Target, a flavin reductase from an unclassified Micromonospora (possibly one domain of it): MEPHRPLKPLWVCAGCGDPWPCAVARLLLRARHETDRVRLYVLLTAVFAQAARDLYTLNPYDTPRPHALFARFVDWSDPRFR

Starting antibody Fv, numbered sequentially along each chain: VH: QVQLQQSDAELVKPGASVKISCKASGYNFTDDAIHWAKQKPEQGLEWIGYINPFNGKTKYNEKFKGKATLTADKSSSTAYMQLNSLTSEDSAVYFCKRRIVDHWGQGTTLTVSS VL: DIQMTQSPASLSVSVGETVTITCRASENIYSYLAWYQQKQGKSPQLLVYAASILADGVPSRFSGSGSGTQYSLKINSLQSEDFGSYYCQHFFNHPFTFGGGTRLEIK

Modelled complex:
Amino acid sequence: MEPHRPLKPLWVCAGCGDPWPCAVARLLLRARHETDRVRLYVLLTAVFAQAARDLYTLNPYDTPRPHALFARFVDWSDPRFR
Amino acid sequence: QVQLQQSDAELVKPGASVKISCKASGYNFTDDAIHWAKQKPEQGLEWIGYINPFNGKTKYNEKFKGKATLTADKSSSTAYMQLNSLTSEDSAVYFCKRRIVDHWGQGTTLTVSS
Amino acid sequence: DIQMTQSPASLSVSVGETVTITCRASENIYSYLAWYQQKQGKSPQLLVYAASILADGVPSRFSGSGSGTQYSLKINSLQSEDFGSYYCQHFFNHPFTFGGGTRLEIK
Repeated sequence: MEPHRPLKPLWVCAGCGDPWPCAVARLLLRARHETDRVRLYVLLTAVFAQAARDLYTLNPYDTPRPHALFARFVDWSDPRFR
Repeated sequence: QVQLQQSDAELVKPGASVKISCKASGYNFTDDAIHWAKQKPEQGLEWIGYINPFNGKTKYNEKFKGKATLTADKSSSTAYMQLNSLTSEDSAVYFCKRRIVDHWGQGTTLTVSS
Repeated sequence: DIQMTQSPASLSVSVGETVTITCRASENIYSYLAWYQQKQGKSPQLLVYAASILADGVPSRFSGSGSGTQYSLKINSLQSEDFGSYYCQHFFNHPFTFGGGTRLEIK
């Protein structure tokens, strides 16, 4: 079982309950992709799309704004920021 | 088989401190957070907080800041909760649990008696 | 803090009856809700998460529903092993508060 994985369709960290990716999940993901940060960025864009679908299905009338959700899932992994 | 083994029941005097242990087995201890909850004799449950053994980070319910201190020892795979300045209001069963919705320890009964 | 108001506080019912327990949150929790069963002298056990998803191994006579601030746990065709206490808990933000509980007793 992957540590600090998302609890779907809620997308909180299954371990701590913080919004996924939690602080530890971010560290582990960065470490796993240390030599390929662009690949991580692309992967998280796909994960963002899945999370957006899940959260919409769960709450069609109260979904997070797409820009805010993208920032949560993807922006922290931007390869331009080391 | 994931198991969380908590320390034995405690009977303590008001004003004292107690440290409840939660020994984890059946998984890698640093992989998941350990949460703590309080259950009063009236069967109310309260979330106390969590500790992430990976980095020692904690989050507390504001109600329990100053009352509870959460620590973890990676070498023994054991989480601890220390309760300070005990009063009769602290008499309860205390649970540790792995993750937000997963395995619970068996509970530790704390009785604070004058 | 988000308050969870659970009702009824206790309920006396017979085997075979259908029971509904409710939880009301003081603000929207967006289906970030779990239901637990606790039998006398035991630790709580997960029944439902995400308001409506049954945990593994939970009998299909249990079901969760609701959205926004109002959520329900339904137990169809009660069995003798279903008596005990039931709690809701939200996971939307800290602190992760519980409802006050419902004690389900045999009539």

All structures and outcomes here are computed predictions, not measurements.

## Trial 1

What does light Y32W + A50H + F91S do to the starting design?

Result: A large predicted loss. The variant cannot be placed reliably on the target. Light Y32 and A50 both lie against target L10, with Y32 hydrogen-bonding to its backbone, so enlarging both may crowd that spot. The start remains the running best.

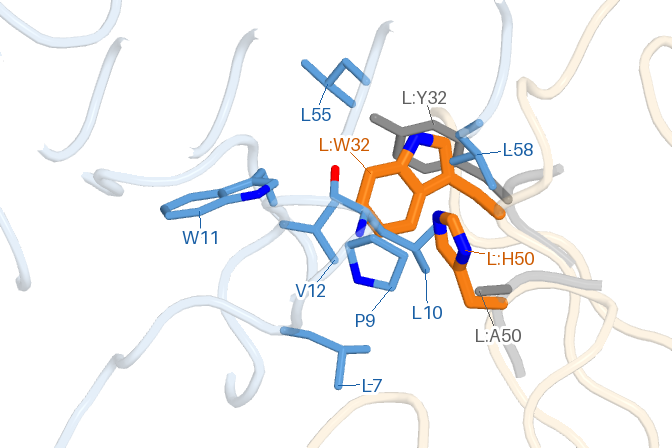
Light Y32W + A50H overlaid on the earlier pose near target P9, L10 and V12, with old side chains gray, new ones orange and target residues blue. Only one of the repeated predictions is pictured each time, with dashes for its possible hydrogen bonds; a bond that most other predictions lack is treated as absent in the text.

## Trial 2

How does heavy Y50F + I100V with light F91L compare?

Result: It is a far poorer predicted binder, and its pose is uncertain. Phenylalanine lacks the hydroxyl that heavy Y50 offers target D18, and valine shortens heavy I100, which touches target L7, C16 and G17. Either could matter, as could losing the light F91 ring.

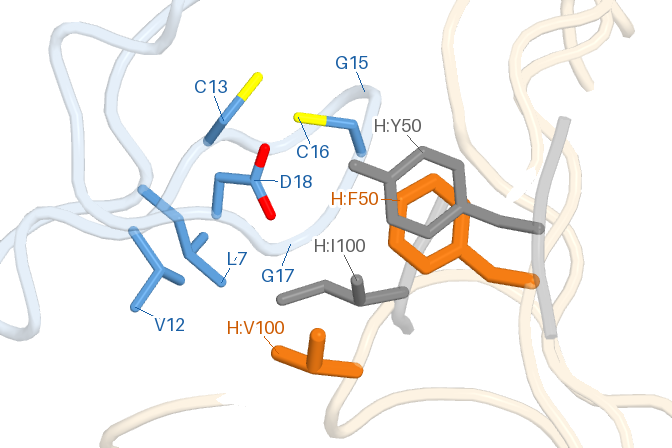
Heavy I100V + Y50F beside target L7, C16, G17 and D18.

## Trial 3

What happens with heavy R99N and light Y30Q + H94R?

Result: A predicted gain, and all three replacements enter the running best. In CDR-L3, light R94 turns a hydrogen bond with target D18 into a salt bridge, a plausible benefit of pairing opposite charges. Heavy N99 still meets target A14 and G15, and light Q30 keeps the contacts with target N59 and D62. Light N28 adds a hydrogen bond to D62.

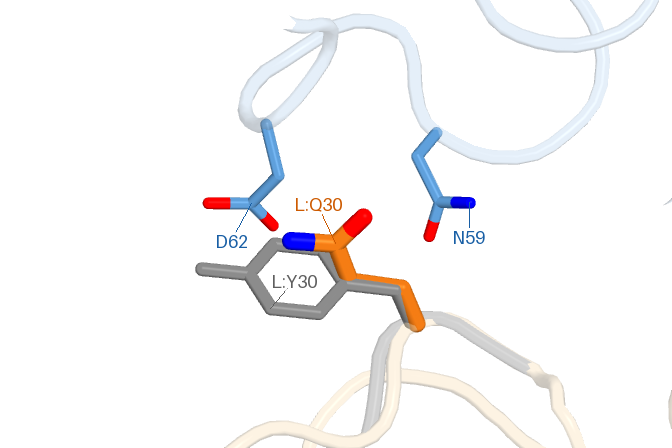
Light Y30Q beside target N59 and D62.

## Trial 4

Where does heavy N55R with light Y32S + Y49T lead?

Result: These replacements are predicted to weaken binding greatly. No dependable pose emerges. Light Y32 covers target L10 and V12, and framework residue light Y49 covers target L7. Two small polar side chains may leave this hydrophobic surface exposed.

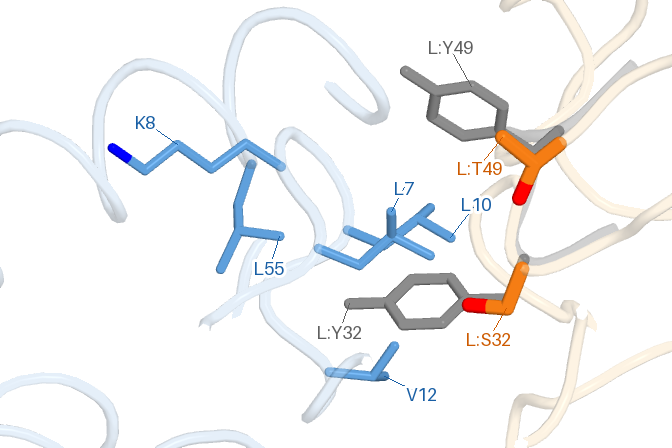
Light Y32S + Y49T overlaid on the earlier pose near target L7, L10 and V12.

## Trial 5

What comes of heavy N55D + V101I with light F96H?

Result: This is a better predicted binder and becomes the running best. In CDR-H3, heavy I101 reaches target L7, where the shorter valine has no steady contact, and light F91 settles against target V12. That added hydrophobic contact may explain the gain. Heavy D55 stays marginal, while light H96 only grazes target G17, which phenylalanine contacts more fully.

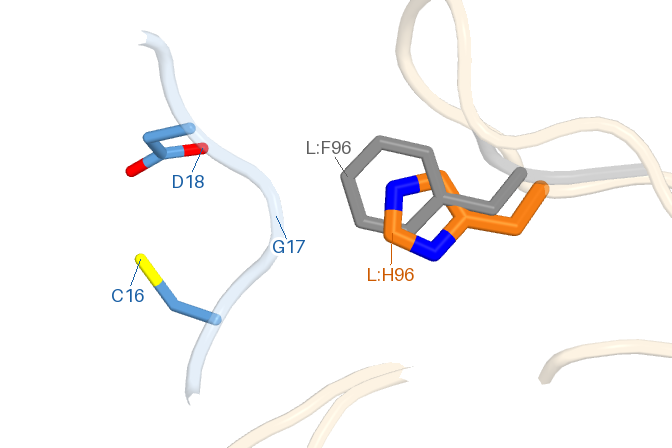
Light F96H beside target C16, G17 and D18.

## Trial 6

How does heavy D55N + N99E with light Q30Y fare?

Result: The predicted loss is large. Heavy E99 forms a salt bridge with target R5, but its neighbor I100 loses side-chain contact with target A14 and a backbone hydrogen bond to target G15. Light N28 also lets go of target D62. One new charge pair apparently cannot offset these losses.

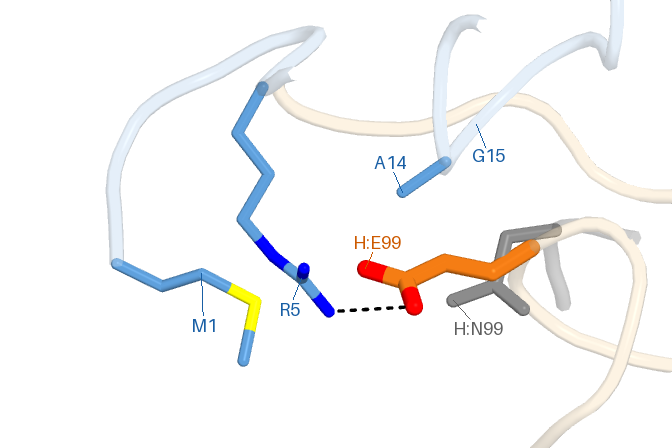
Heavy N99E beside target R5, A14 and G15.

## Trial 7

What should we expect from heavy A33V with light Q30Y + Y32P?

Result: A poorer predicted binder. In CDR-L1, light P32 still touches target L10, but it has no hydroxyl for the backbone hydrogen bond and no longer reaches target V12. The other two replacements keep their contacts. Elsewhere, heavy D31 loses its hydrogen bonds to target H4, and light S31 leaves target L58.

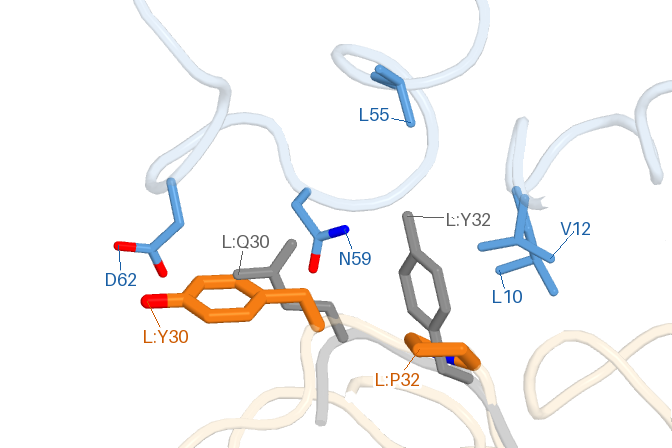
Light Q30Y + Y32P near target L10, V12, N59 and D62.

## Trial 8

What is the effect of heavy D55N with light Y32R + R94H?

Result: Predicted binding weakens sharply. Light R32 retains contact with target L10 and V12, but gives up the hydrogen bond and brings a positive charge close to target R72. Light H94, meanwhile, forfeits the salt bridge with target D18. Both electrostatic changes probably contribute.

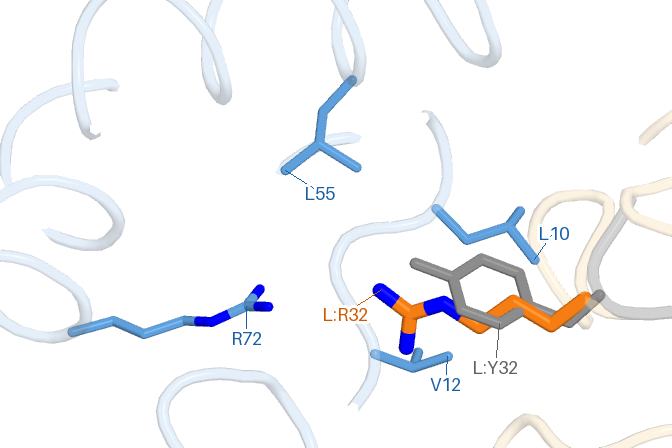
Light Y32R beside target L10, V12 and R72.

## Trial 9

How does the design respond to heavy D31K + F54N + N99R?

Result: With a predicted loss. In CDR-H2, heavy F54 rests on target V24 and L28, a nonpolar helical patch that the smaller, polar asparagine no longer holds. Heavy K31 keeps only one of two hydrogen bonds to target H4. Heavy R99 meets target A14 and G15 as before, so the contacts point toward the other two replacements.

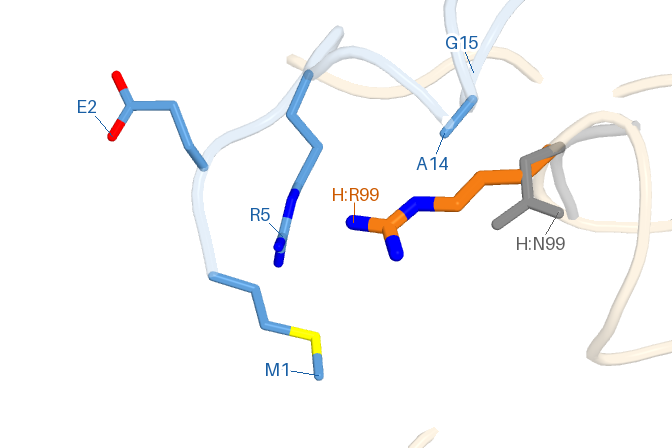
Heavy N99R near target R5, A14 and G15.

## Trial 10

What follows from heavy N52S + P53A with light Y32H?

Result: The set is predicted to strengthen binding, and it joins the running best. Heavy S52 hydrogen-bonds to target H4, which asparagine merely brushes. Heavy A53, like proline, makes no steady contact. Light H32 stays against target L10 but loses the hydrogen bond and target V12, while heavy A33 and H35 slip off target C16. With more contacts lost than made, they explain this gain only partly.

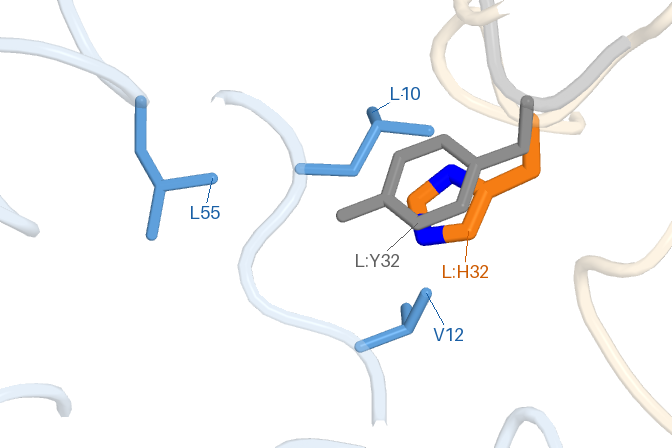
Light Y32H beside target L10 and V12.

## Trial 11

What about heavy N99L with light H32F + A50M?

Result: A much poorer predicted binder. Its position on the target is unresolved. As in trial 1, light positions 32 and 50 both grow beside target L10, so crowding is again plausible. Heavy L99 also puts a nonpolar group by target A14 and G15, and the causes cannot be separated.

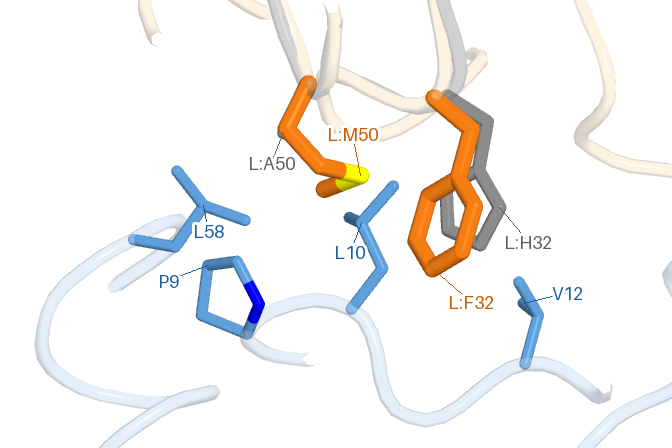
Light H32F + A50M overlaid on the earlier pose near target P9, L10 and L58.

## Trial 12

How does heavy S52K + I100F with light S31I turn out?

Result: It brings a large predicted loss. Heavy F100 reaches target V12 but loses target A14, backbone hydrogen bond included, suggesting that the ring fits this loop poorly. Heavy K52 gives up the hydrogen bond to target H4. Light I31 touches more of the target, yet its neighbor Q30 loses a hydrogen bond to target N59.

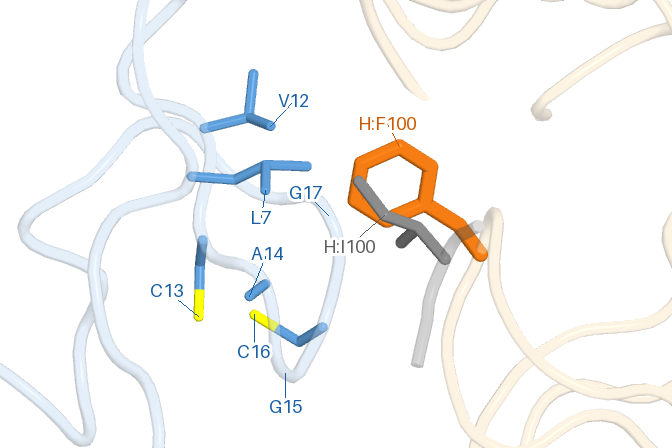
Heavy I100F beside target L7, V12, A14 and G17.

## Trial 13

What changes with heavy I100L and light F91H + H96E?

Result: Binding is predicted to be far weaker. Heavy L100 hydrogen-bonds to the target backbone at A14 and G15, but its side chain loses target L7, A14 and C16. Leucine branches farther from the backbone than isoleucine, so shape may matter here. Light H91 largely abandons target L10 and V12, light E96 stays peripheral, and heavy D32 loses its salt bridge with target R5.

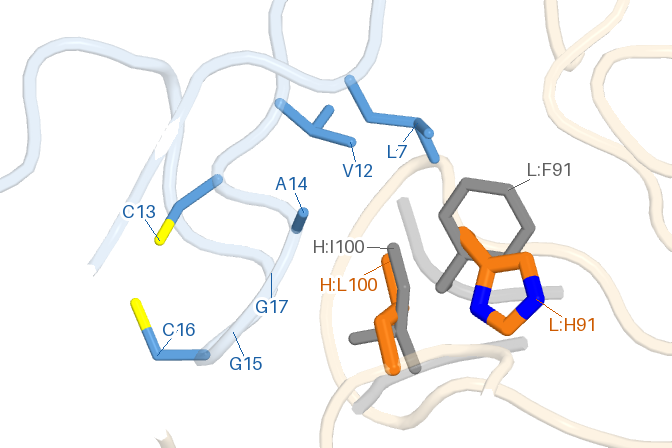
Heavy I100L and light F91H near target L7, V12, A14 and C16.

## Trial 14

Where does heavy N28T with light S31Y + H32N leave us?

Result: With a poorer predicted binder. Locally little is lost: light Y31 adds target N59 to its contact with L58, light N32 keeps target L10, and heavy position 28 has no steady contact either way. Farther off, heavy D31 and S52 lose hydrogen bonds to target H4, and heavy D32 parts from target R5. The antibody may have shifted slightly.

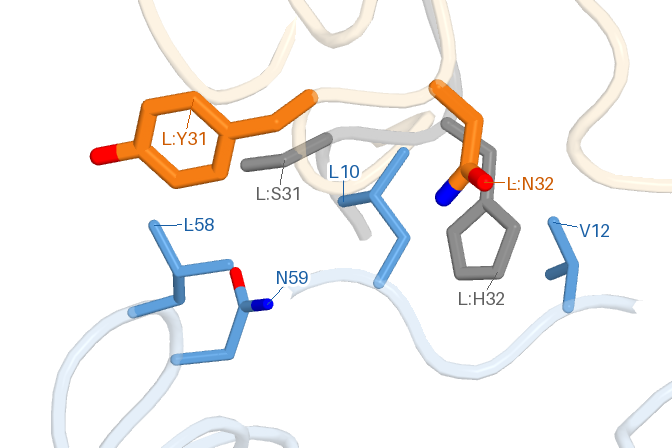
Light S31Y + H32N beside target L10, L58 and N59.

## Trial 15

What does heavy S52I with light I53P + F91N produce?

Result: The prediction is a large loss. Heavy I52 lies against target H4 and V24 but cannot make serine's hydrogen bond. Light P53 loses target P9, and the polar light N91 only skims target L10 and V12. New hydrogen bonds elsewhere apparently do not make up for the lost hydrophobic cover.

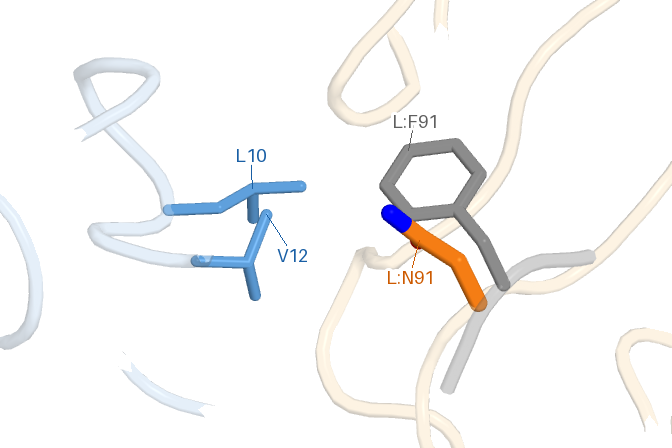
Light F91N beside target L10 and V12.

## Trial 16

How does heavy D32N with light S31H + F91Y compare?

Result: Predicted binding is essentially unchanged, and the running best stands. Heavy N32 trades the salt bridge with target R5 for a hydrogen bond. Light H31 gains target L10 and a hydrogen bond to target N59. Light Y91 keeps target V12 but loses L10, and light Y49 leaves target L7. These changes may simply cancel.

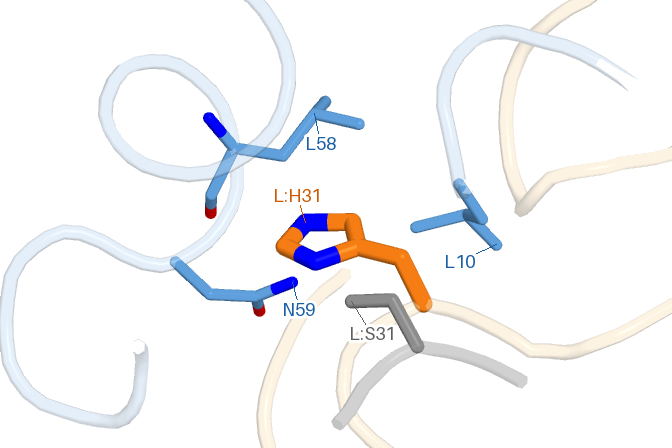
Light S31H beside target L10, L58 and N59.

## What the predictions favor

The overall best comes from trial 10 and is a far better predicted binder than the start, with a confidently modelled interface. It carries heavy N52S + P53A + N55D + R99N + V101I and light Y30Q + Y32H + H94R + F96H.

Final sequence: VH: QVQLQQSDAELVKPGASVKISCKASGYNFTDDAIHWAKQKPEQGLEWIGYISAFDGKTKYNEKFKGKATLTADKSSSTAYMQLNSLTSEDSAVYFCKRNIIDHWGQGTTLTVSS VL: DIQMTQSPASLSVSVGETVTITCRASENIQSHLAWYQQKQGKSPQLLVYAASILADGVPSRFSGSGSGTQYSLKINSLQSEDFGSYYCQHFFNRPHTFGGGTRLEIK

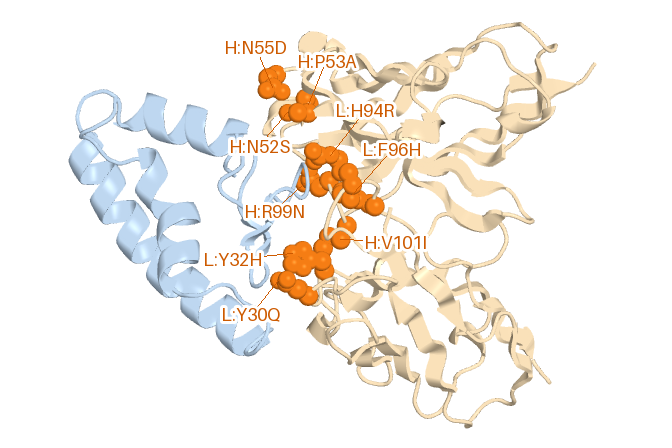
The final complex, with the target pale blue, the binder pale orange and side chains that differ from the start as orange spheres.

Because every trial combines replacements, each preference is an inference. At the center, the predictions favor isoleucine at heavy 100, fitted against the target loop from A14 to G17, with asparagine at heavy 99. They favor hydrophobic cover around it: heavy I101 and light Y49 on target L7, light I53 on P9, phenylalanine or tyrosine at light 91 by V12, and heavy F54 on V24 and L28. Target L10 appears best served by histidine at light 32 and a small alanine at light 50.

Among polar contacts, the predictions favor light R94 opposite target D18, heavy S52 and the heavy D31 backbone at H4, heavy D32 or N32 at R5, and light N28 and Q30 by N59 and D62. They argue against reshaping heavy 100, enlarging light 32 and 50 together, putting small polar residues on the hydrophobic patches, and placing positive charge near target R72.